# Recognition of a DOMON-like protein by an antibody Fv

The target is a DOMON-like domain-containing protein from Sphingomonadales: MAVLGINVTLVEDDNDRLLLRWRVDGGSALSLPAYSGSGRAEELWTTTCFEMFVQGDDRAYVEYNFSPSQRWAAYRFPTYRDGRSDEGLSDPPVIDHQQGDRFFVMTVKLPRPVDENLRIGLSAVIEEEGGVKSYWALAHPDGEPDFHDPACFIAALPAPVRS

The starting Fv, with heavy (HC) and light (LC) chains each numbered sequentially: VH: EVQLQQSGGELAKPGASVKMSCKSSGYTFTDYAMHWAKQAAGAGLEWIGYIYPFQGAIAYNAAFKGKATLAADKSSSTAYMAAAALTSEDSAVYYCARADDGALAYWGQGTTLTVSS VL: DVLMTQAPLTLPVSLGDQASISCRSSQALLYRNDPSKLEWYLQKPGQSPALLIYKASNRFSGVPDRFSGSGSGTDFTLKISRVEAEDLGVYYCFQSELVPYTFGGGTKLEIK

Modelled complex:
């Protein structure tokens, strides 16, 4: 495994959109799915995929999957791992990436999902040459990886101030 | 033990509305989703939708959007399903069922709705 | 919506026979490394449906071990190793993977 570390930055812009930027250090052997047109797709987590979990004031949360291919998915869960449905977005996410000799950077811009205080989980599935997969997150629960665990939603974004 | 007791059978005229209940006991009402299903005479099961009583999240089968309305009363541990603008095609047995991670582990006894023609 | 298709529609058996019921989904019931959320129910005459199998292969509490479920993705099977009189009725598969949830059309298990 050549990946040395992953950093992620989350900010909100003037138009109440989230901007995410993942930087993968040591990503020379990173397996990147090819561009396949923008739009929704399924099972993006089977290869390199960058993920965001967003929870507002109650138990419900949305899982976002962002692919270097510019494909994305969003799923709503009314409670932990249960009741999964497709989540619509007002505008599709804008996904861009750049790969260099020693790093990979992916940026995602998307609408803020709700005007509440947000608790946010950030994670990635990384596939490298030879089919080696690794799982990265801001926080992991005890035991096996579980990005749906609310204990992993350690980033915060306060509710926007309107007018 | 988990029990779901549904309200008694209903006889209705076309164009009327009905509200049936599903009273639960033996578990914490707000910890599990309540689902509803329809079974017309001689037919299979058709999923209507669910409600999560804790936060009130609801989803419907598209075929029942506008026909069925789901609700829950936490203080009485009772789920409700209302159906409006009834026709003879709404005549069926209606079941409530408590889900455990999507699996419908416990079912009510059913409420028979008969809409006169 | 995920369409669930069962076969056969009617399955006549003799008591003691093995029975096999298939269920196919119009799209894969897959989410990460989780078991497919595919359930089997038995509805005996005049009764409410009762859960037999959840997550494709797990027997619900009190279900005899002659019932077994298998499959993943789009193809699922319920087997009964030795059919008894109490097993007669209509079997439904059900997917609880993606809202809206959907039932199969049913398979009636009956005596020859």
């Amino acid at each position: 495994m050549a990946v040395l570390g992953i950093n992620v930055t989350l900010v909100e812009d003037d138009n109440d959109r989230l901007l995410l930027r993942w930087r993968v250090d040591g990503g020379s052997a990173l397996s990147l799915p090819a561009y396949s047109g923008s739009g929704r797709a399924e099972e993006l987590w089977t290869t390199t995929c960058f993920e965001m979990f967003v929870q507002g004031d109650d138990r419900a949360y949305v899982e976002y999957n962002f692919s270097p291919s510019q494909r994305w998915a969003a799923y709503r869960f009314p409670t932990y791992r249960d009741g999964r449905s497709d989540e619509g977005l007002s505008d599709p996410p804008v996904i861009d990436h750049q790969q260099g000799d020693r790093f990979f950077v992916m940026t995602v811009k998307l609408p803020r999902p709700v005007d509440e205080n947000l608790r946010i989980g950030l994670s990635a599935v990384i596939e490298e040459e030879g089919g080696v997969k690794s799982y990265w997150a801001l926080a992991h629960p005890d035991g096996e990886p579980d990005f749906h665990d609310p204990a992993c939603f350690i980033a915060a974004l306060p509710a926007p101030v309107r007018s | 033990e988990v029990q779901l007791q549904q309200s008694g059978g209903e006889l209705a005229k076309p164009g009327a509305s009905v509200k049936m209940s599903c009273k639960s006991s033996g578990y914490t009402f707000t910890d599990y989703a309540m689902h509803w299903a329809k079974q017309a005479a001689g037919a299979g099961l058709e999923w209507i939708g669910y409600i999560y009583p804790f936060q009130g999240a609801i989803a419907y089968n598209a075929a029942f959007k506008g026909k069925a309305t789901l609700a829950a009363d936490k203080s009485s541990s009772t789920a409700y399903m209302a159906a409006a603008a009834l026709t003879s095609e709404d005549s069926a047995v209606y079941y409530c069922a408590r889900a455990d991670d999507g699996a419908l582990a416990y079912w009510g006894q059913g409420t028979t709705l008969t809409v006169s023609s | 919506d995920v369409l669930m298709t069962q076969a056969p529609l009617t399955l006549p058996v003799s008591l003691g026979d093995q029975a096999s019921i298939s269920c196919r989904s119009s799209q894969a019931l897959l989410y990460r490394n989780d078991p497919s959320k595919l359930e089997w129910y038995l509805q005996k005459p005049g009764q409410s449906p009762a859960l037999l199998i959840y997550k494709a292969s797990n027997r619900f509490s009190g279900v005899p071990d002659r019932f077994s479920g298998s499959g993943s993705g789009t193809d699922f099977t319920l087997k009964i190793s030795r059919v008894e009189a109490e097993d007669l009725g209509v079997y439904y598969c059900f997917q609880s993977e993606l809202v809206p949830y959907t039932f199969g059309g049913g398979t009636k298990l009956e005596i020859k």

Nothing here has been measured; all structures and effects on binding are computed predictions.

## LC CDR3 and HC CDR2

The first trial introduces LC E97Y/L98Q, and predicted binding is improved. LC Y97 lies against target R84, replacing the glutamate's salt bridge. LC Q98 hydrogen bonds to target R84 and D86, where leucine only rested on R84 and S85. A polar amide plausibly suits this charged loop, although either mutation could supply the gain. This design becomes the reference, the best so far, on which trials are built and judged until another improves on it.

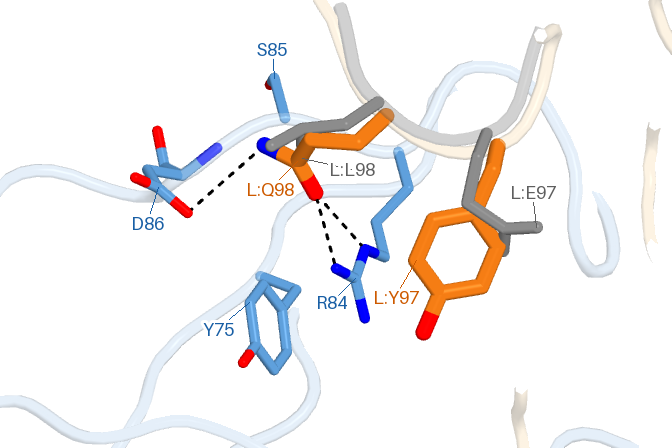
LC E97Y/L98Q beside target R84, S85 and D86, with old side chains gray, new ones orange and target residues blue. The close-ups each come from a single predicted structure, whose polar contacts are dashed; some don't hold up in repeat predictions, and the text doesn't count them.

HC Y52V is predicted to be advantageous. The tyrosine touches target P78 and hydrogen bonds to D82, whereas valine fits against P78 and T79. Target D82 finds a new partner in HC H35, and HC D31 gains a salt bridge and a backbone hydrogen bond to target R59. The compact side chain may let neighboring residues settle against the target. Valine joins the reference.

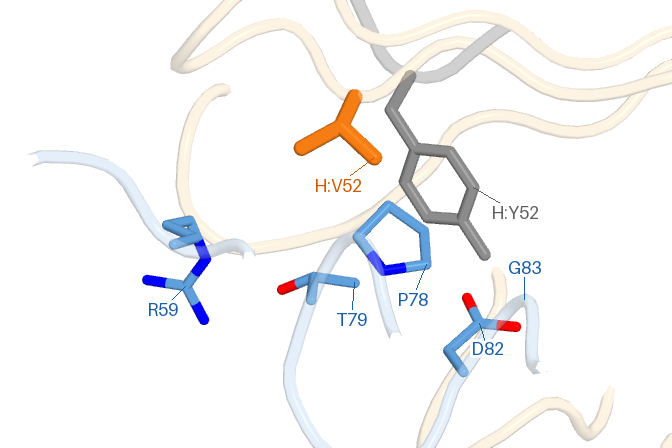
HC Y52V with target R59, P78, T79 and D82.

With HC Q55M and LC V99D, predicted binding is greatly reduced. In the reference, HC Q55 hydrogen bonds to the backbone of target P78, while LC V99 lies against target G83 and R84 and shares a main-chain hydrogen bond with R84. The variant cannot be placed reliably on the target. Loss of the amide and the cost of burying a carboxylate are both possible causes.

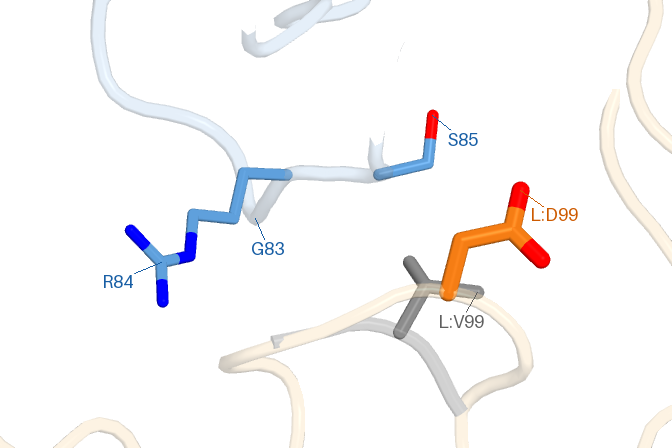
LC V99D beside target G83, R84 and S85.

## The heavy chain at target R59 and R81

The pair HC F54G/D101Y is predicted to be severely damaging. Glycine removes a ring that covers target D58 and R59, and tyrosine adds bulk where aspartate meets target R81. No dependable complex emerges, so the new contacts and each mutation's share are unknown.

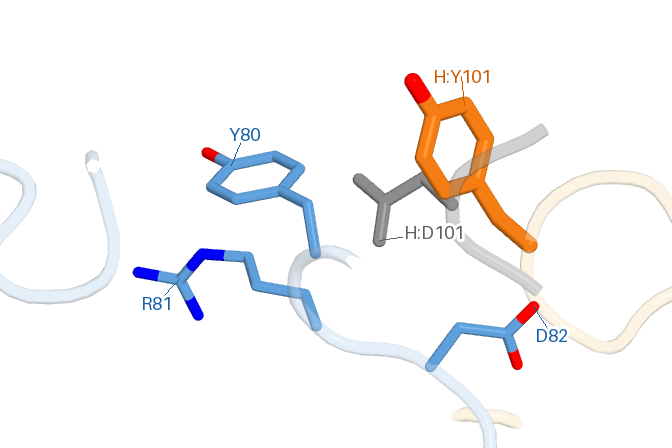
HC D101Y near target Y80, R81 and D82.

Combining HC D31Q with LC Q98Y sharply reduces predicted binding. The first removes the charge that pairs with target R59; the second puts a large ring in place of the amide linking target R84 and D86. Either polar anchor may matter, but the variant's binding geometry is too uncertain to tell.

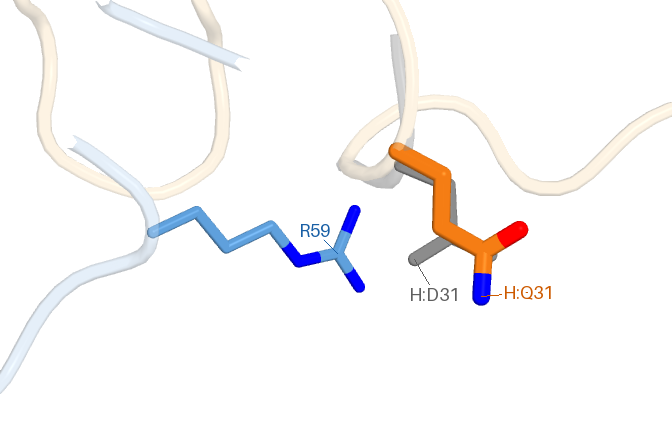
HC D31Q and target R59.

On its own, HC D101K is predicted to be highly damaging. Aspartate contacts target R81, whereas lysine lies against target Y80, and the hydrogen bond from HC H35 to target D82 disappears. A long cation probably sits poorly beside the arginine. Together with the tyrosine variant, this suggests that a short acidic side chain suits the site.

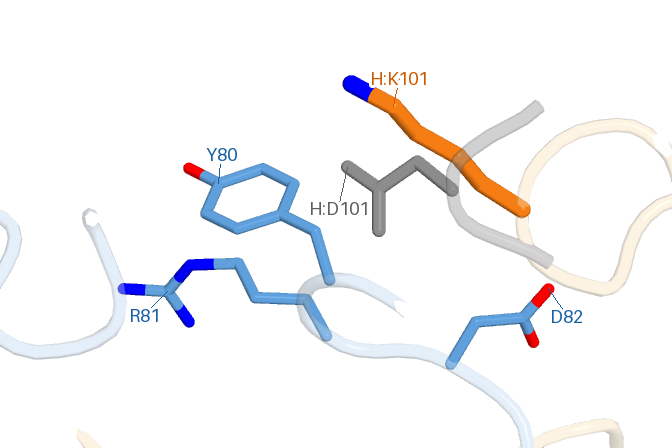
HC D101K beside target Y80, R81 and D82.

HC T30E/D31E reduces predicted binding. HC position 30 only grazes target R59 before and after. HC E31 still touches R59 but loses the salt bridge, and its backbone hydrogen bond moves to target T79. Keeping the charge is apparently insufficient when an extra methylene alters the geometry, though the two mutations are not separated.

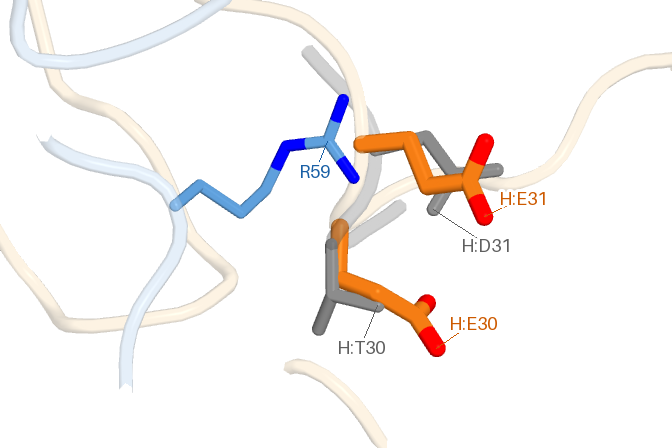
HC T30E/D31E with target R59.

For HC T30Q/F54L, predicted binding is reduced. HC Q30 makes no lasting contact, and HC L54 keeps target R59 but loses D58. A flat ring may cover this surface better than a branched chain, an inference consistent with the glycine variant, although neither is tested alone.

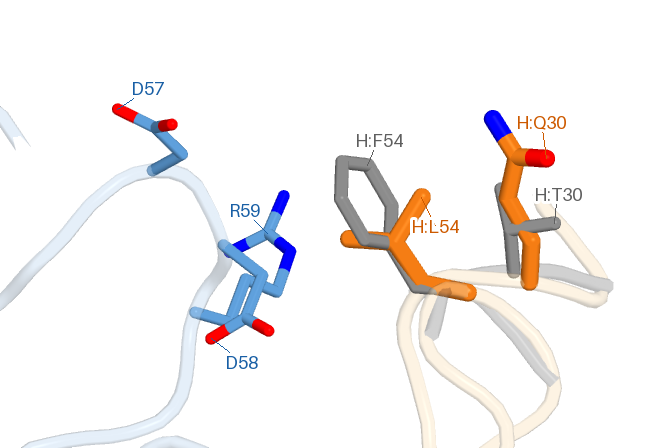
HC T30Q/F54L near target D57, D58 and R59.

## LC CDR1 and the target loop from P145 to H148

LC D34W/V99I is predicted to be strongly damaging. Tryptophan exchanges a salt bridge with target R81 for contact with F77, R81 and H148. Isoleucine keeps the valine's interactions and also reaches target S85. However, the Fv shifts, breaking the links from HC D31 to target R59 and from HC H35 to target D82. Added bulk at either site may buy local contact at the expense of overall fit.

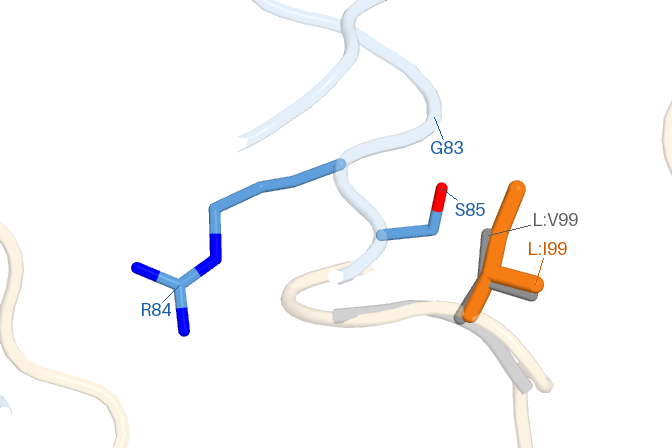
LC V99I with target G83, R84 and S85.

The next trial makes LC N33H/D34Y, which improves predicted binding. Where asparagine merely brushed target Y135, LC H33 rests on target P145 and F147 and hydrogen bonds to the P145 backbone. LC Y34 lies against target R81 and H148 and hydrogen bonds to the F147 backbone. Target R81 loses its salt bridge to LC D34 but gains one to HC D101. Rings bearing polar groups seem well matched to a loop offering both nonpolar surface and free backbone groups. Both mutations enter the reference.

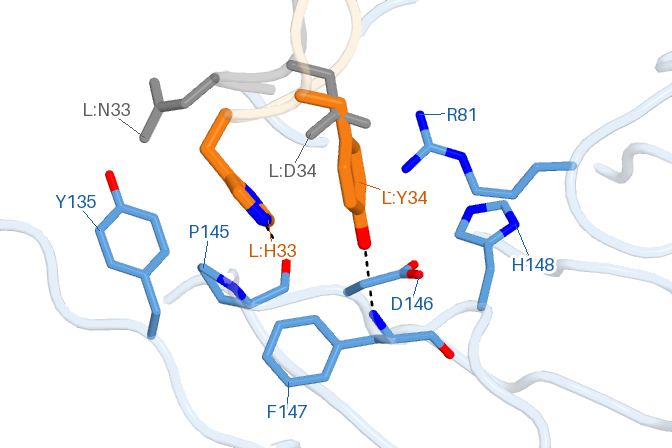
LC N33H/D34Y among target R81, Y135, P145, F147 and H148.

## Around target D82 and G83

HC H35A/A99K greatly reduces predicted binding. Alanine removes the hydrogen bond to target D82, and lysine supplies a salt bridge to that same residue. The Fv moves, however: HC Y50 and V52 leave target P78, and HC D31 loses its salt bridge to target R59. The new ion pair apparently cannot repay that disruption.

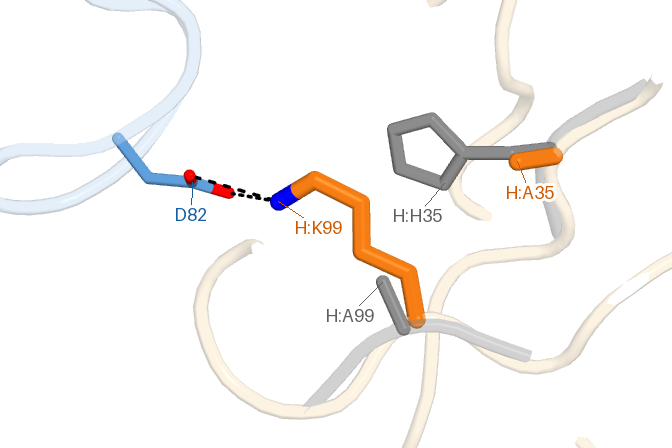
HC H35A/A99K at target D82, with the old binder superimposed on the new pose.

HC Y50S together with LC Y31D is predicted to be tolerated, with binding essentially unchanged. Serine gives up contact with target P78 and G83. Aspartate replaces a ring that touches target W45, E63 and Y75 and hydrogen bonds to E63 and N65, and it brings a like charge close to E63. The contacts do not explain why this costs so little. The reference stays as it is.

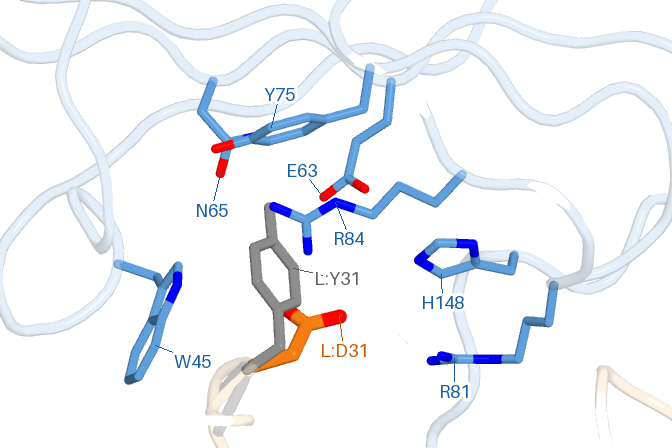
LC Y31D among target W45, E63, N65 and Y75.

When HC Y50T is made alone, predicted binding is reduced. Threonine loses the ring's contacts with target P78 and G83, and LC Q98 loses its hydrogen bond to target D86. The ring may be useful, but the tolerated serine combination argues against its being essential.

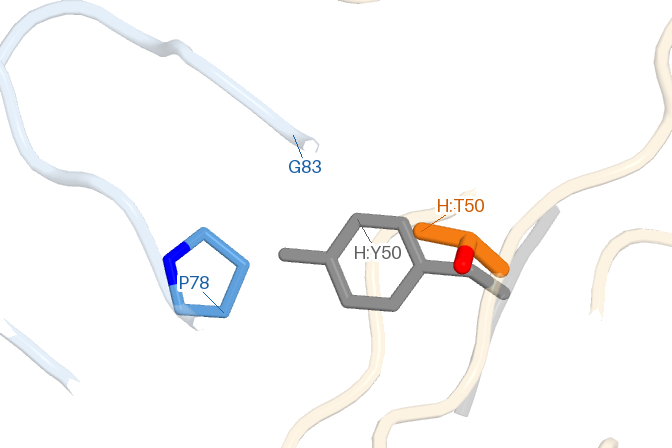
HC Y50T beside target P78 and G83.

LC Y34W/Y101F is predicted to be damaging. Tryptophan stays against target R81 and H148 but lacks the bond to the F147 backbone. Phenylalanine stays against target G83 but cannot hydrogen bond to its backbone or to D82. Since both rings keep their packing partners, the missing hydroxyls are a likely cause, in unknown proportion.

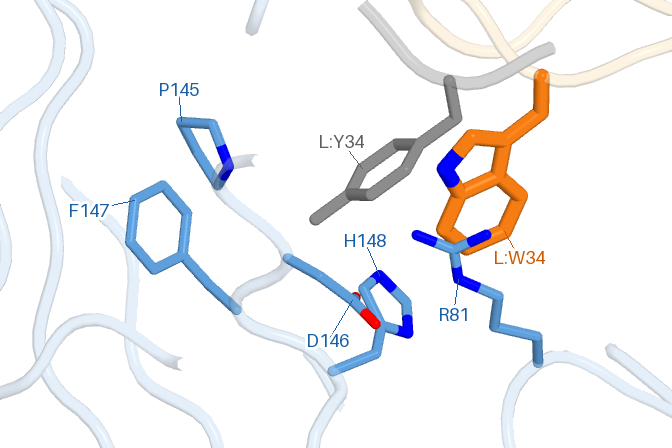
LC Y34W with target R81, F147 and H148.

## The heavy-chain loops along target R59 and P78 to D82

With HC G102P, predicted binding is much reduced. Glycine makes only glancing contact with target R81 and D82, and proline with R81 alone, so the contacts explain little. Proline may restrict a loop conformation that glycine allows.

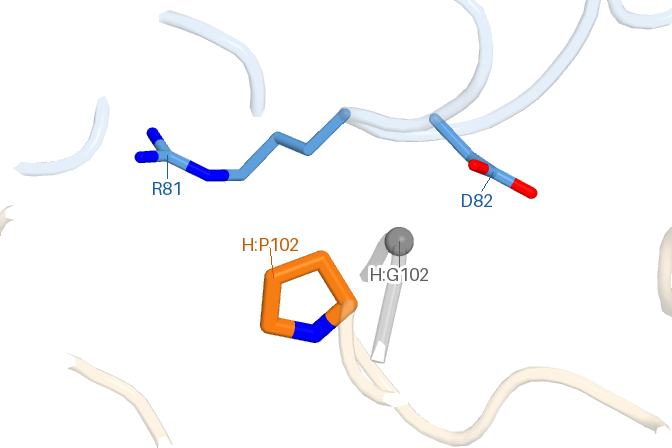
HC G102P near target R81 and D82.

The mutation HC V52N is predicted to be very damaging. Valine fits against target P78 and T79, while the asparagine variant yields no trustworthy arrangement. Being smaller than tyrosine is evidently not enough, and the site probably also favors a nonpolar surface against the proline.

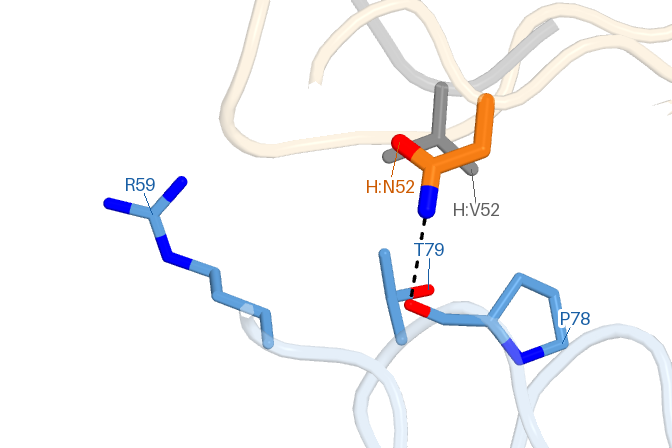
HC V52N beside target R59, P78 and T79.

HC D31E/Y50A leaves predicted binding reduced. Glutamate retains the backbone hydrogen bond to target R59 but again lacks the salt bridge, and alanine no longer reaches target P78 or G83. Either loss could contribute.

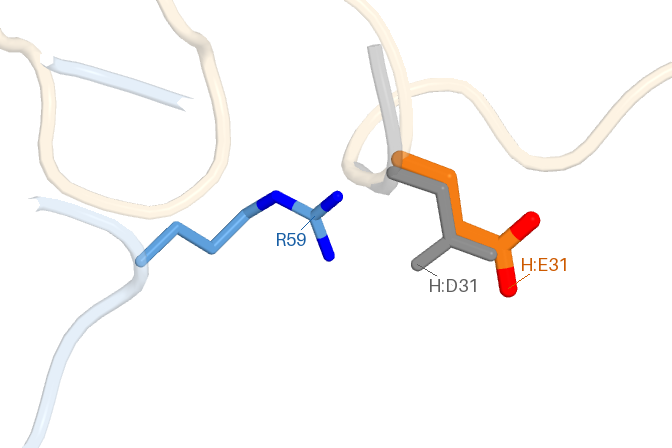
HC D31E and target R59.

## The interface as a whole

The best design carries HC Y52V and LC N33H/D34Y/E97Y/L98Q. Its predicted binding is greatly improved over the start, and its interface is modelled with confidence.

Its sequence is: VH: EVQLQQSGGELAKPGASVKMSCKSSGYTFTDYAMHWAKQAAGAGLEWIGYIVPFQGAIAYNAAFKGKATLAADKSSSTAYMAAAALTSEDSAVYYCARADDGALAYWGQGTTLTVSS VL: DVLMTQAPLTLPVSLGDQASISCRSSQALLYRHYPSKLEWYLQKPGQSPALLIYKASNRFSGVPDRFSGSGSGTDFTLKISRVEAEDLGVYYCFQSYQVPYTFGGGTKLEIK

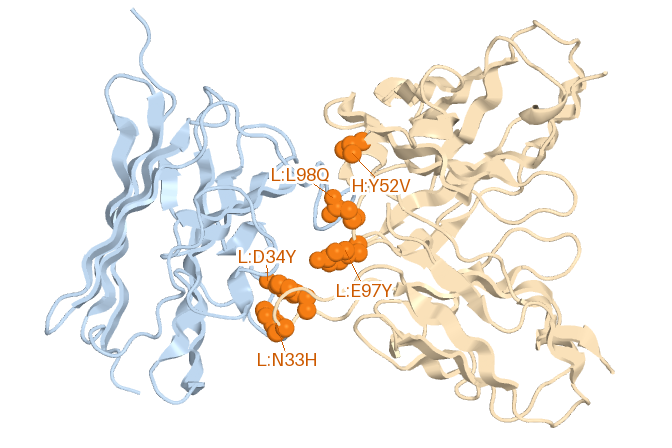
The final complex, with the target pale blue, the binder pale orange and side chains that differ from the start as orange spheres.

The predictions favor a binder that follows the target loop from P78 to D86 closely. A compact nonpolar residue at HC 52 meets target P78 and T79, aspartate at HC 101 pairs with target R81, and HC H35 and LC Y101 hydrogen bond to target D82. Around target R84, the preferred set is tyrosine at LC 97, glutamine at LC 98 and valine at LC 99.

On the flanks, they favor a short acid at HC 31 and an aromatic ring at HC 54 beside target R59, and hydrogen-bonding rings at LC 33 and 34 against target P145 to H148. Many of these preferences rest on paired mutations, and the need for HC Y50 and LC Y31 is less clear than their contacts suggest.

The changes to avoid, by these predictions, are a cation at HC 101, proline at HC 102, a polar amide at HC 52, and joint removal of the hydroxyls at LC 34 and 101. Extra bulk or a new salt bridge is also disfavored when it comes with a shift that loosens the heavy chain's existing contacts.